User: What surface does this nanobody cover on its target, an HTH marR-type domain-containing protein from Betaproteobacteria?

Target: MDKTQTPFVSAYLRFLQLTKVVQALPDGQEMDANEQALLESVVLRWYENQPMTVREAISLAALGSPATLHKRITRLREKDMLSTLNLEGDRRAKFLIPTQRTLDFFQHLGQSMQQANTNQPA

Starting nanobody: QLQLVESGGGLVQAGGSMRLSCAASGSISIFGMGWHRQAPGKQRELVAAILLDRIYYDDSVKGRFTISRDNTKNTVYLQMNSLKVEDTAVYYCARAIGVGGVIEYWGQGTQVTVSS

Modelled complex:
Amino acid sequence: MDKTQTPFVSAYLRFLQLTKVVQALPDGQEMDANEQALLESVVLRWYENQPMTVREAISLAALGSPATLHKRITRLREKDMLSTLNLEGDRRAKFLIPTQRTLDFFQHLGQSMQQANTNQPA
Amino acid sequence: QLQLVESGGGLVQAGGSMRLSCAASGSISIFGMGWHRQAPGKQRELVAAILLDRIYYDDSVKGRFTISRDNTKNTVYLQMNSLKVEDTAVYYCARAIGVGGVIEYWGQGTQVTVSS
Repeated sequence: MDKTQTPFVSAYLRFLQLTKVVQALPDGQEMDANEQALLESVVLRWYENQPMTVREAISLAALGSPATLHKRITRLREKDMLSTLNLEGDRRAKFLIPTQRTLDFFQHLGQSMQQANTNQPA
Repeated sequence: QLQLVESGGGLVQAGGSMRLSCAASGSISIFGMGWHRQAPGKQRELVAAILLDRIYYDDSVKGRFTISRDNTKNTVYLQMNSLKVEDTAVYYCARAIGVGGVIEYWGQGTQVTVSS
């Protein structure tokens, strides 16, 4: 009997179950999968010290056309998940950064990862 | 317009300690915060920076300086121990995109002078 084949499969599936709860928060607004994918791409670059400009983000061809990506950025900004920031002295570069709401959302996802990975009695 | 105000600088003997504070007029929780220094006749250089769990220290200060932040007070600190004459500089607080990344705002600076 291979005792180790499924523990990480199960942990990941439990994480997916928990993320559905986080995405359905009581405020009634949840991101669609395309919005979340764009958000994650932008925030990861910010975390890696390589923040995206709006121009770079709309050029992510794997995620959609520039017009589609611009609308998606606009919706993420309307949901207070992203904001824009201009550098002093260079008003042509507009960077995308996460908001506190996004960090709170990722905090809940991180807690879900911890819960899914721990061996806790029901 | 964000304001960054440094305090805690002054004169200290070599081998001594000093704690710098940087009070921000707005939230710092989603930003990289850092300390830079500029010695006379030299260029401003990054000393330490913090974003979430990522912390950077210049090799010249590792083990002697500690950066920390209190997001509820919108304040960043630099604890400087085992100070050397070479640490003499104007120290600037900065808010950045990322850890030691592109600087959005600078403070006015606080002088640190280490005497032998």

Expert: It covers target Trp46, Tyr47, Glu48, Gln100 and Leu103 in helices, Leu85, Phe95, Ile97 and Pro98 in strands, and Asn49, Pro51, Leu87 and Thr99 in loops. Numbering runs sequentially along each chain, without an antibody scheme. The structures, and the verdicts on whether a swap strengthens, weakens or maintains binding, are computed rather than measured. Each mutant is compared with the parent, the best design so far.

User: What does Leu51→Gly do in the binder's CDR2?

Expert: It is predicted to be harmful. Leucine rests against target Trp46, whereas the mutant cannot be placed reliably. Glycine has no side chain, so it probably leaves that aromatic ring less covered.

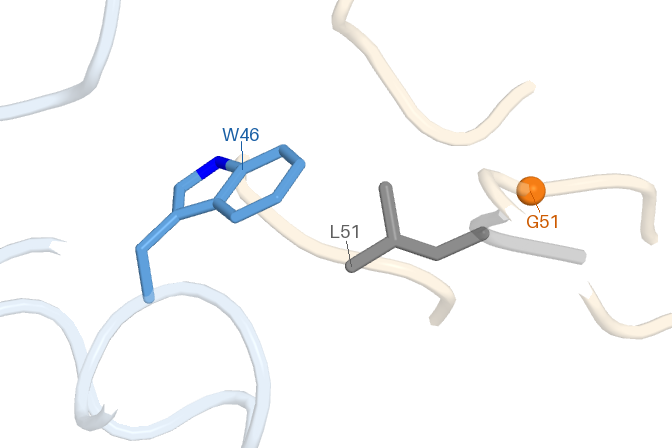
Binder Leu51→Gly beside target Trp46, with the old side chain gray, the new orange and target residues blue. Each close-up shows one of several predicted models, with close polar atoms joined by dashes; the discussion ignores those that don't recur across predictions.

User: And Leu51→Thr?

Expert: This is also a poorer predicted binder, with no dependable pose. Threonine is shorter and more polar than leucine and may cover target Trp46 less well. Binder Leu51 stays.

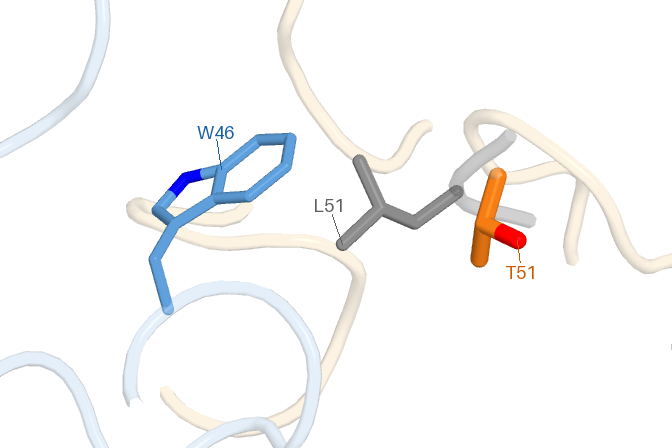
Binder Leu51→Thr beside target Trp46.

User: What about Asp53→Tyr in CDR2, with Gly98→His and Val99→His in CDR3?

Expert: Predicted affinity decreases sharply. In the parent, binder Asp53 hydrogen-bonds to target Tyr47, while binder Gly98 grazes target Asn49 and binder Val99 bonds to it through its backbone. The mutant's placement is uncertain. The added rings may crowd this region, but no single swap can be blamed.

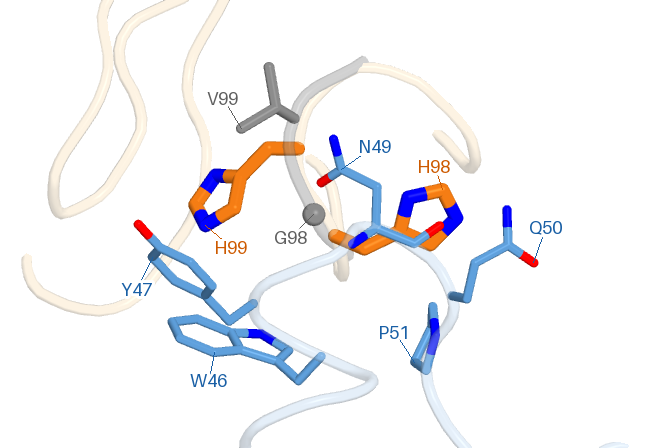
Binder Gly98→His and Val99→His near target Trp46, Tyr47, Asn49 and Pro51.

User: How does Gly101→Pro in CDR3 fare?

Expert: It brings a predicted loss. The glycine only brushes target Asn49, and the mutant has no clear pose, so contacts explain little. Proline restricts the backbone and may prevent a loop shape that glycine allows.

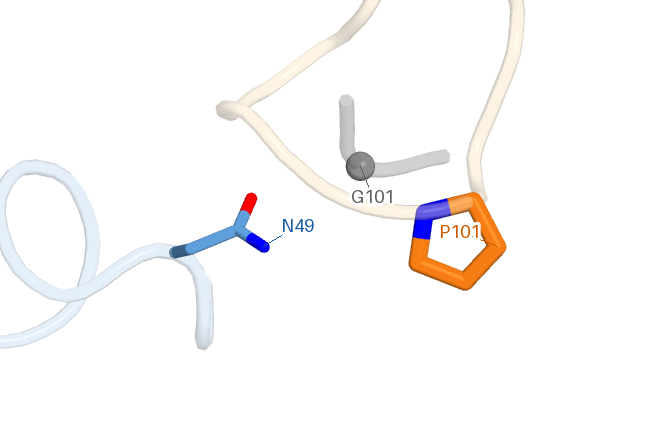
Binder Gly101→Pro near target Asn49.

User: What about Ile30→Val in CDR1?

Expert: It is predicted to be helpful, and this mutant becomes the parent. Both residues make a backbone hydrogen bond to target Trp46 and lie against target Thr99 and Leu103. The unchanged contacts do not explain the gain, though valine, one carbon smaller, may fit more easily.

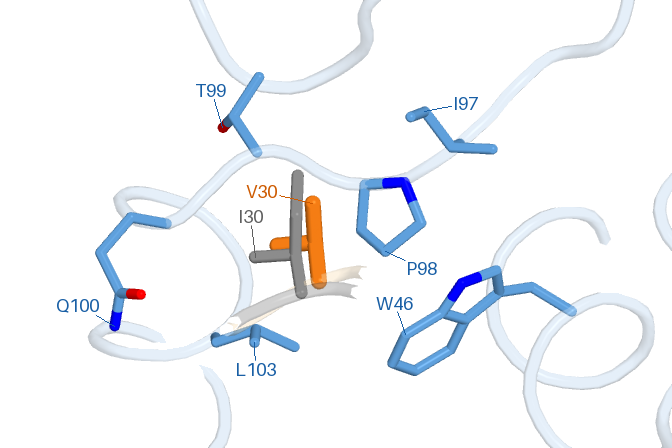
Binder Ile30→Val among target Trp46, Thr99 and Leu103.

User: And Val30→Tyr, Arg54→Ile and Gly98→Thr together?

Expert: They make a far poorer predicted binder, whose position cannot be trusted. Tyrosine puts a large ring where valine fits beside target Leu103. Binder Arg54 in CDR2 normally lies along target Tyr47 and hydrogen-bonds to its backbone, a bond isoleucine's side chain cannot form. Threonine adds bulk near target Asn49. Any of these could contribute.

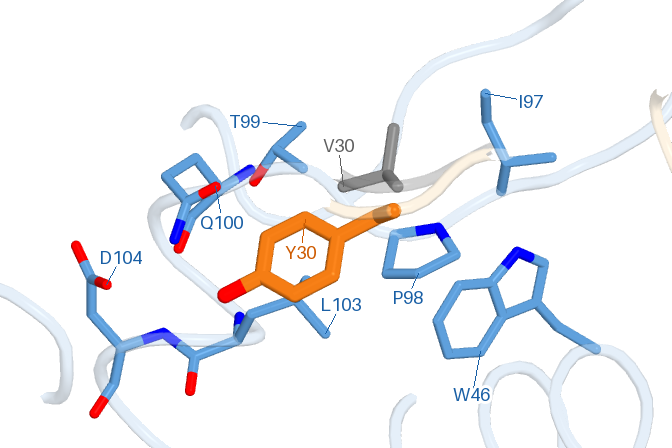
Binder Val30→Tyr, laid onto the parent's pose, near target Trp46, Thr99, Gln100 and Leu103.

User: What does Val30→Ser do?

Expert: Predicted affinity decreases. Serine keeps the backbone bond to target Trp46 and adds a hydrogen bond to the backbone of target Pro98, but gives up contact with target Thr99 and Leu103. The polar bond apparently does not repay the lost packing.

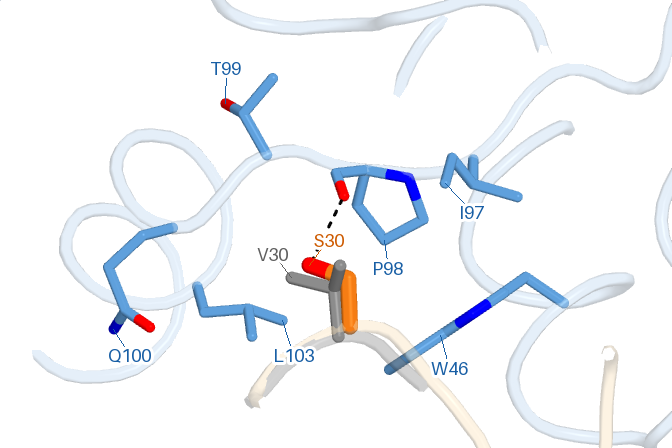
Binder Val30→Ser near target Trp46, Pro98, Thr99 and Leu103.

User: And Val30→Ala?

Expert: That is a predicted loss too, so valine stays. Alanine retains only the backbone bond to target Trp46. Taken with serine, this suggests that the side chain must be large enough to reach target Thr99 and Leu103.

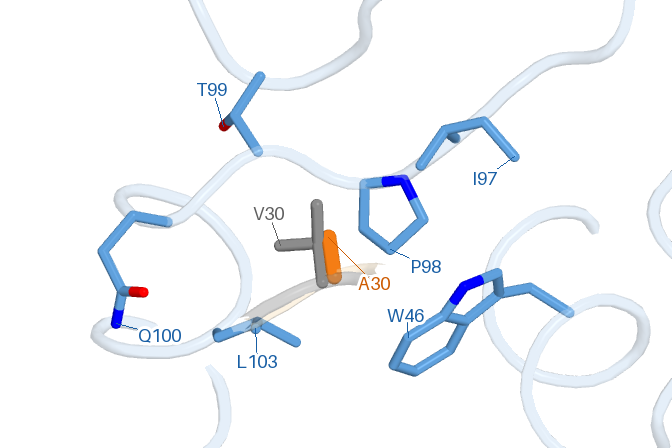
Binder Val30→Ala near target Trp46, Thr99 and Leu103.

User: What happens with Leu51→Arg, Arg54→Tyr and Gly98→Gln?

Expert: The combination is predicted to be harmless, about level with the parent, which is kept. Binder Arg51 still touches target Trp46, bonds to the backbones of target Trp46 and Tyr47, and both contacts and hydrogen-bonds to target Asn49. Binder Gln98 bonds to the backbone of that asparagine and leans on it and target Pro51. However, binder Tyr54 loses arginine's hold on target Tyr47, and binder Glu104 leaves target Leu85. The gains and losses plausibly cancel.

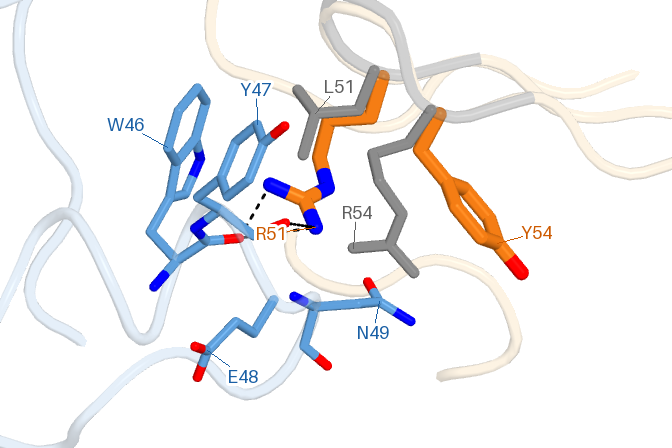
Binder Leu51→Arg and Arg54→Tyr beside target Trp46, Tyr47, Glu48 and Asn49.

User: How about Val99→Thr in CDR3?

Expert: Predicted affinity increases, making this the new parent. Threonine, shaped like valine but carrying a hydroxyl, keeps the backbone bond to target Asn49 and now nestles against it. Binder Gly100 gains a backbone bond to the same residue, and binder Val102 reaches target Phe95, suggesting that the loop sits more closely.

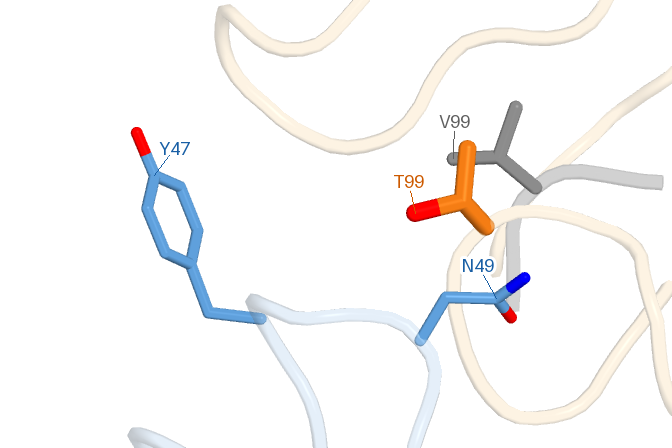
Binder Val99→Thr near target Tyr47 and Asn49.

User: What about Val30→Thr, Leu52→Tyr and Asp53→Ile?

Expert: Together they are predicted to be very harmful. Binder Thr30 keeps valine's contacts, presses on target Trp46 and bonds to the backbone of target Pro98. Binder Tyr52, like leucine, covers target Trp46 and Tyr47. But binder Ile53 cannot make aspartate's hydrogen bond and scarcely meets target Tyr47. The pose shifts: binder Arg54 stops lying along that tyrosine, while target Asn49 loses its packing with binder Thr99 and its bond with binder Gly100. Which swap drives this is unresolved.

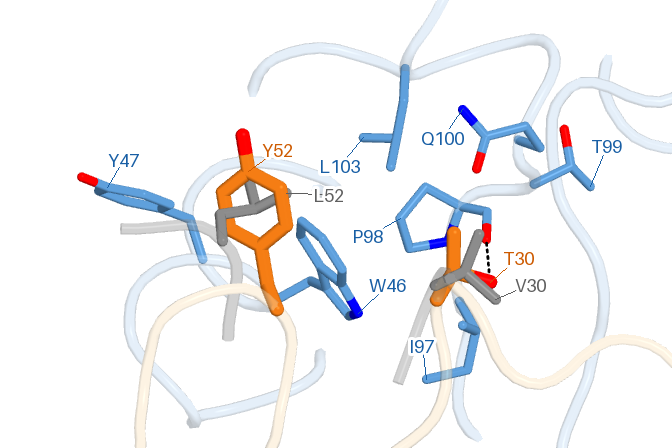
Binder Val30→Thr and Leu52→Tyr near target Trp46, Tyr47, Pro98 and Leu103.

User: And Phe31→Ala in CDR1?

Expert: The predicted loss is large. In the parent, the phenyl ring lies across target Leu85 and Ile97, and without it no convincing pose emerges. Alanine's methyl is probably too small to cover this hydrophobic strand surface.

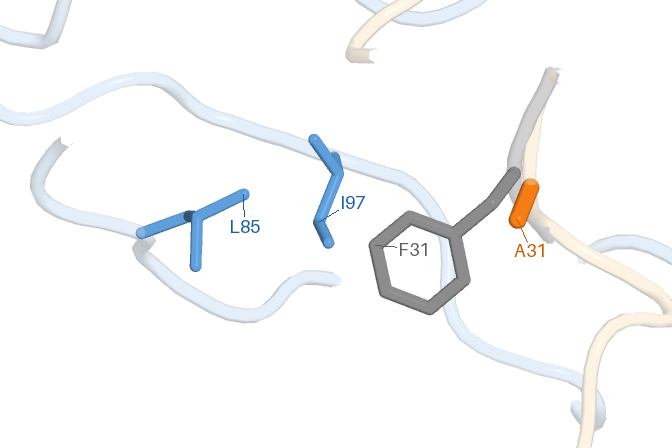
Binder Phe31→Ala beside target Leu85 and Ile97.

User: What do Thr99→Val, Gly100→Asn and Val102→Leu do in CDR3?

Expert: They give a better predicted binder, which becomes the parent. Binder Val99 preserves threonine's contacts with target Asn49, so these do not appear to need the hydroxyl. Binder Asn100 keeps the backbone bond to that residue and adds a hydrogen bond, as its amide is suited to do. Binder Leu102 retains target Leu87 and Phe95 and, being longer, also reaches target Pro51. Either addition could help, but neither is tested alone.

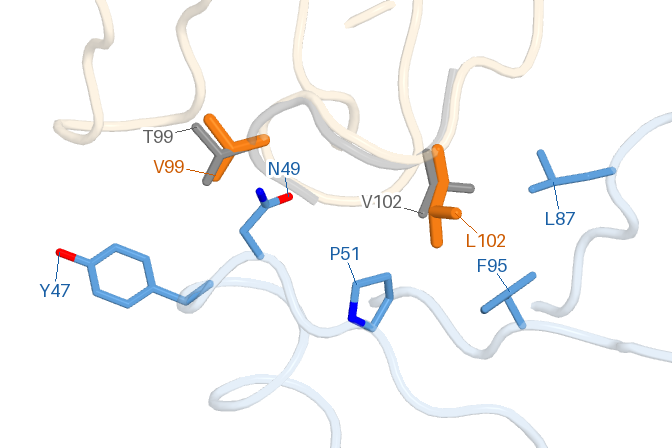
Binder Val102→Leu and Thr99→Val near target Asn49, Pro51, Leu87 and Phe95.

User: How does Gly98→Tyr fare?

Expert: Predicted affinity decreases steeply. Glycine only skims target Trp46, Asn49 and Pro51, while tyrosine presses against the latter two. Yet binder Asn100 loses its hydrogen bonds to target Asn49, and binder Leu102 leaves target Pro51. The ring seems to make its own contacts by displacing its neighbours.

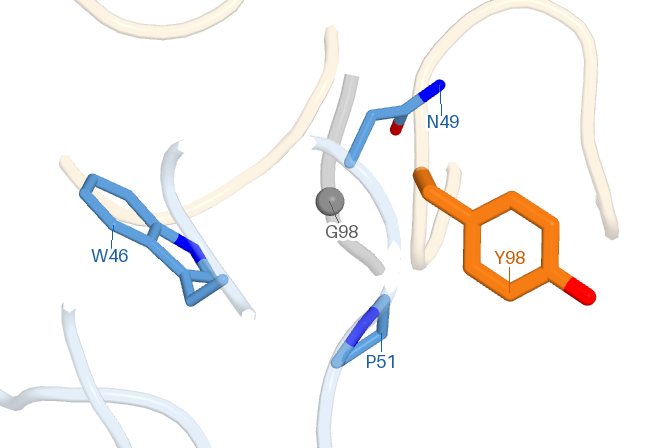
Binder Gly98→Tyr near target Trp46, Asn49 and Pro51.

User: What about Val30→Tyr by itself?

Expert: It is predicted to be strongly harmful. Tyrosine touches target Gln100 and Leu103 but loses target Thr99 and the backbone bond to target Trp46. Binder Ser29 also loses its bond to target Gln100, and binder Phe31 lifts off target Leu85 and Ile97. The ring is probably too large and pushes CDR1 out of place.

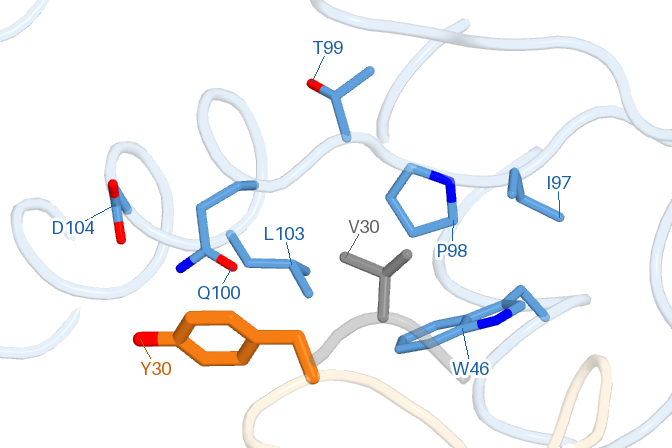
Binder Val30→Tyr among target Trp46, Ile97, Gln100 and Leu103.

User: And Val30→Ile, Val99→Gly and Leu102→Val?

Expert: This mutant is a much poorer predicted binder. Binder Ile30 loses target Thr99, and binder Gly99 keeps only its backbone bond to target Asn49. Binder Val102 touches the same residues as leucine. Elsewhere, target Tyr47 gains packing from binder Leu51 but loses it from binder Asp53, and binder Glu104 meets target Leu85 and Leu87. Looser packing in CDR1 and CDR3 may outweigh those additions, though the swaps cannot be separated.

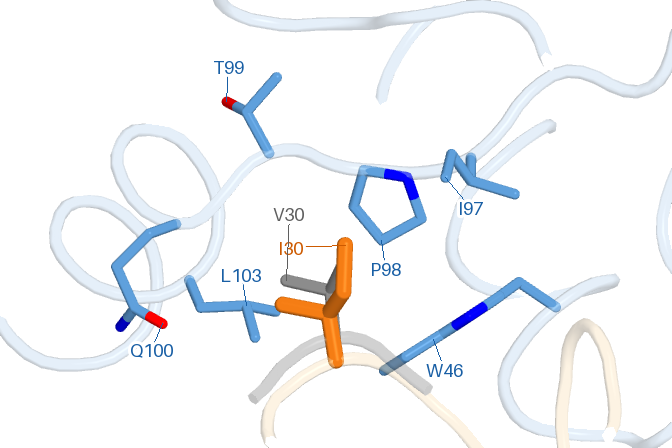
Binder Val30→Ile near target Trp46, Thr99 and Leu103.

User: Which design ranks highest overall?

Expert: The current parent: QLQLVESGGGLVQAGGSMRLSCAASGSISVFGMGWHRQAPGKQRELVAAILLDRIYYDDSVKGRFTISRDNTKNTVYLQMNSLKVEDTAVYYCARAIGVNGLIEYWGQGTQVTVSS

It differs from the start by Ile30→Val, Gly100→Asn and Val102→Leu, with position 99 back at valine. It is a far better predicted binder than the start, and its interface is modelled with confidence.

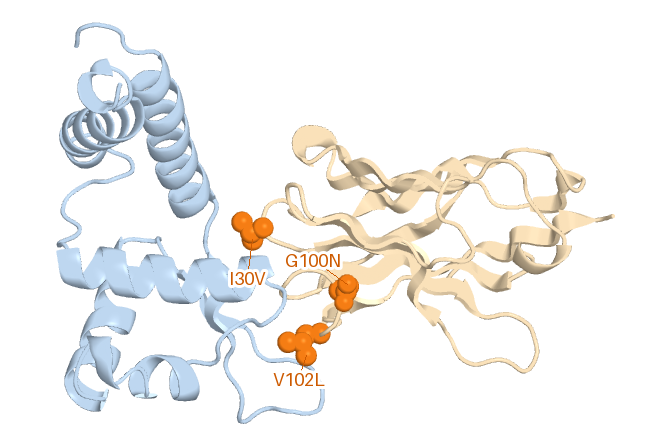
The whole final complex, with the target pale blue, the binder pale orange and side chains that differ from the start as orange spheres.

User: What does this target want from a binder?

Expert: In CDR1, the predictions favor a compact hydrophobic residue at 30, against target Thr99 and Leu103, with its backbone bonded to target Trp46. Valine outranks isoleucine, alanine, serine and tyrosine. They also favor a large nonpolar side chain like phenylalanine at 31, over target Leu85 and Ile97.

In CDR2, they favor keeping leucines at 51 and 52 against target Trp46, with binder Asp53 and Arg54 hydrogen-bonding to target Tyr47. The evidence for 52 to 54 comes only from combined swaps, and arginine at 51 is tolerated in one combination.

In CDR3, they favor valine or threonine at 99 and asparagine at 100 around target Asn49, with hydrophobic binder Ile97, never varied, and Leu102 covering target Pro51, Leu87 and Phe95.

The predictions argue against tyrosine at binder positions 30 or 98, alanine at 31, glycine or threonine at 51, and proline at 101. Glycine remains the safest choice at 98 and 101, even though it hardly touches the target.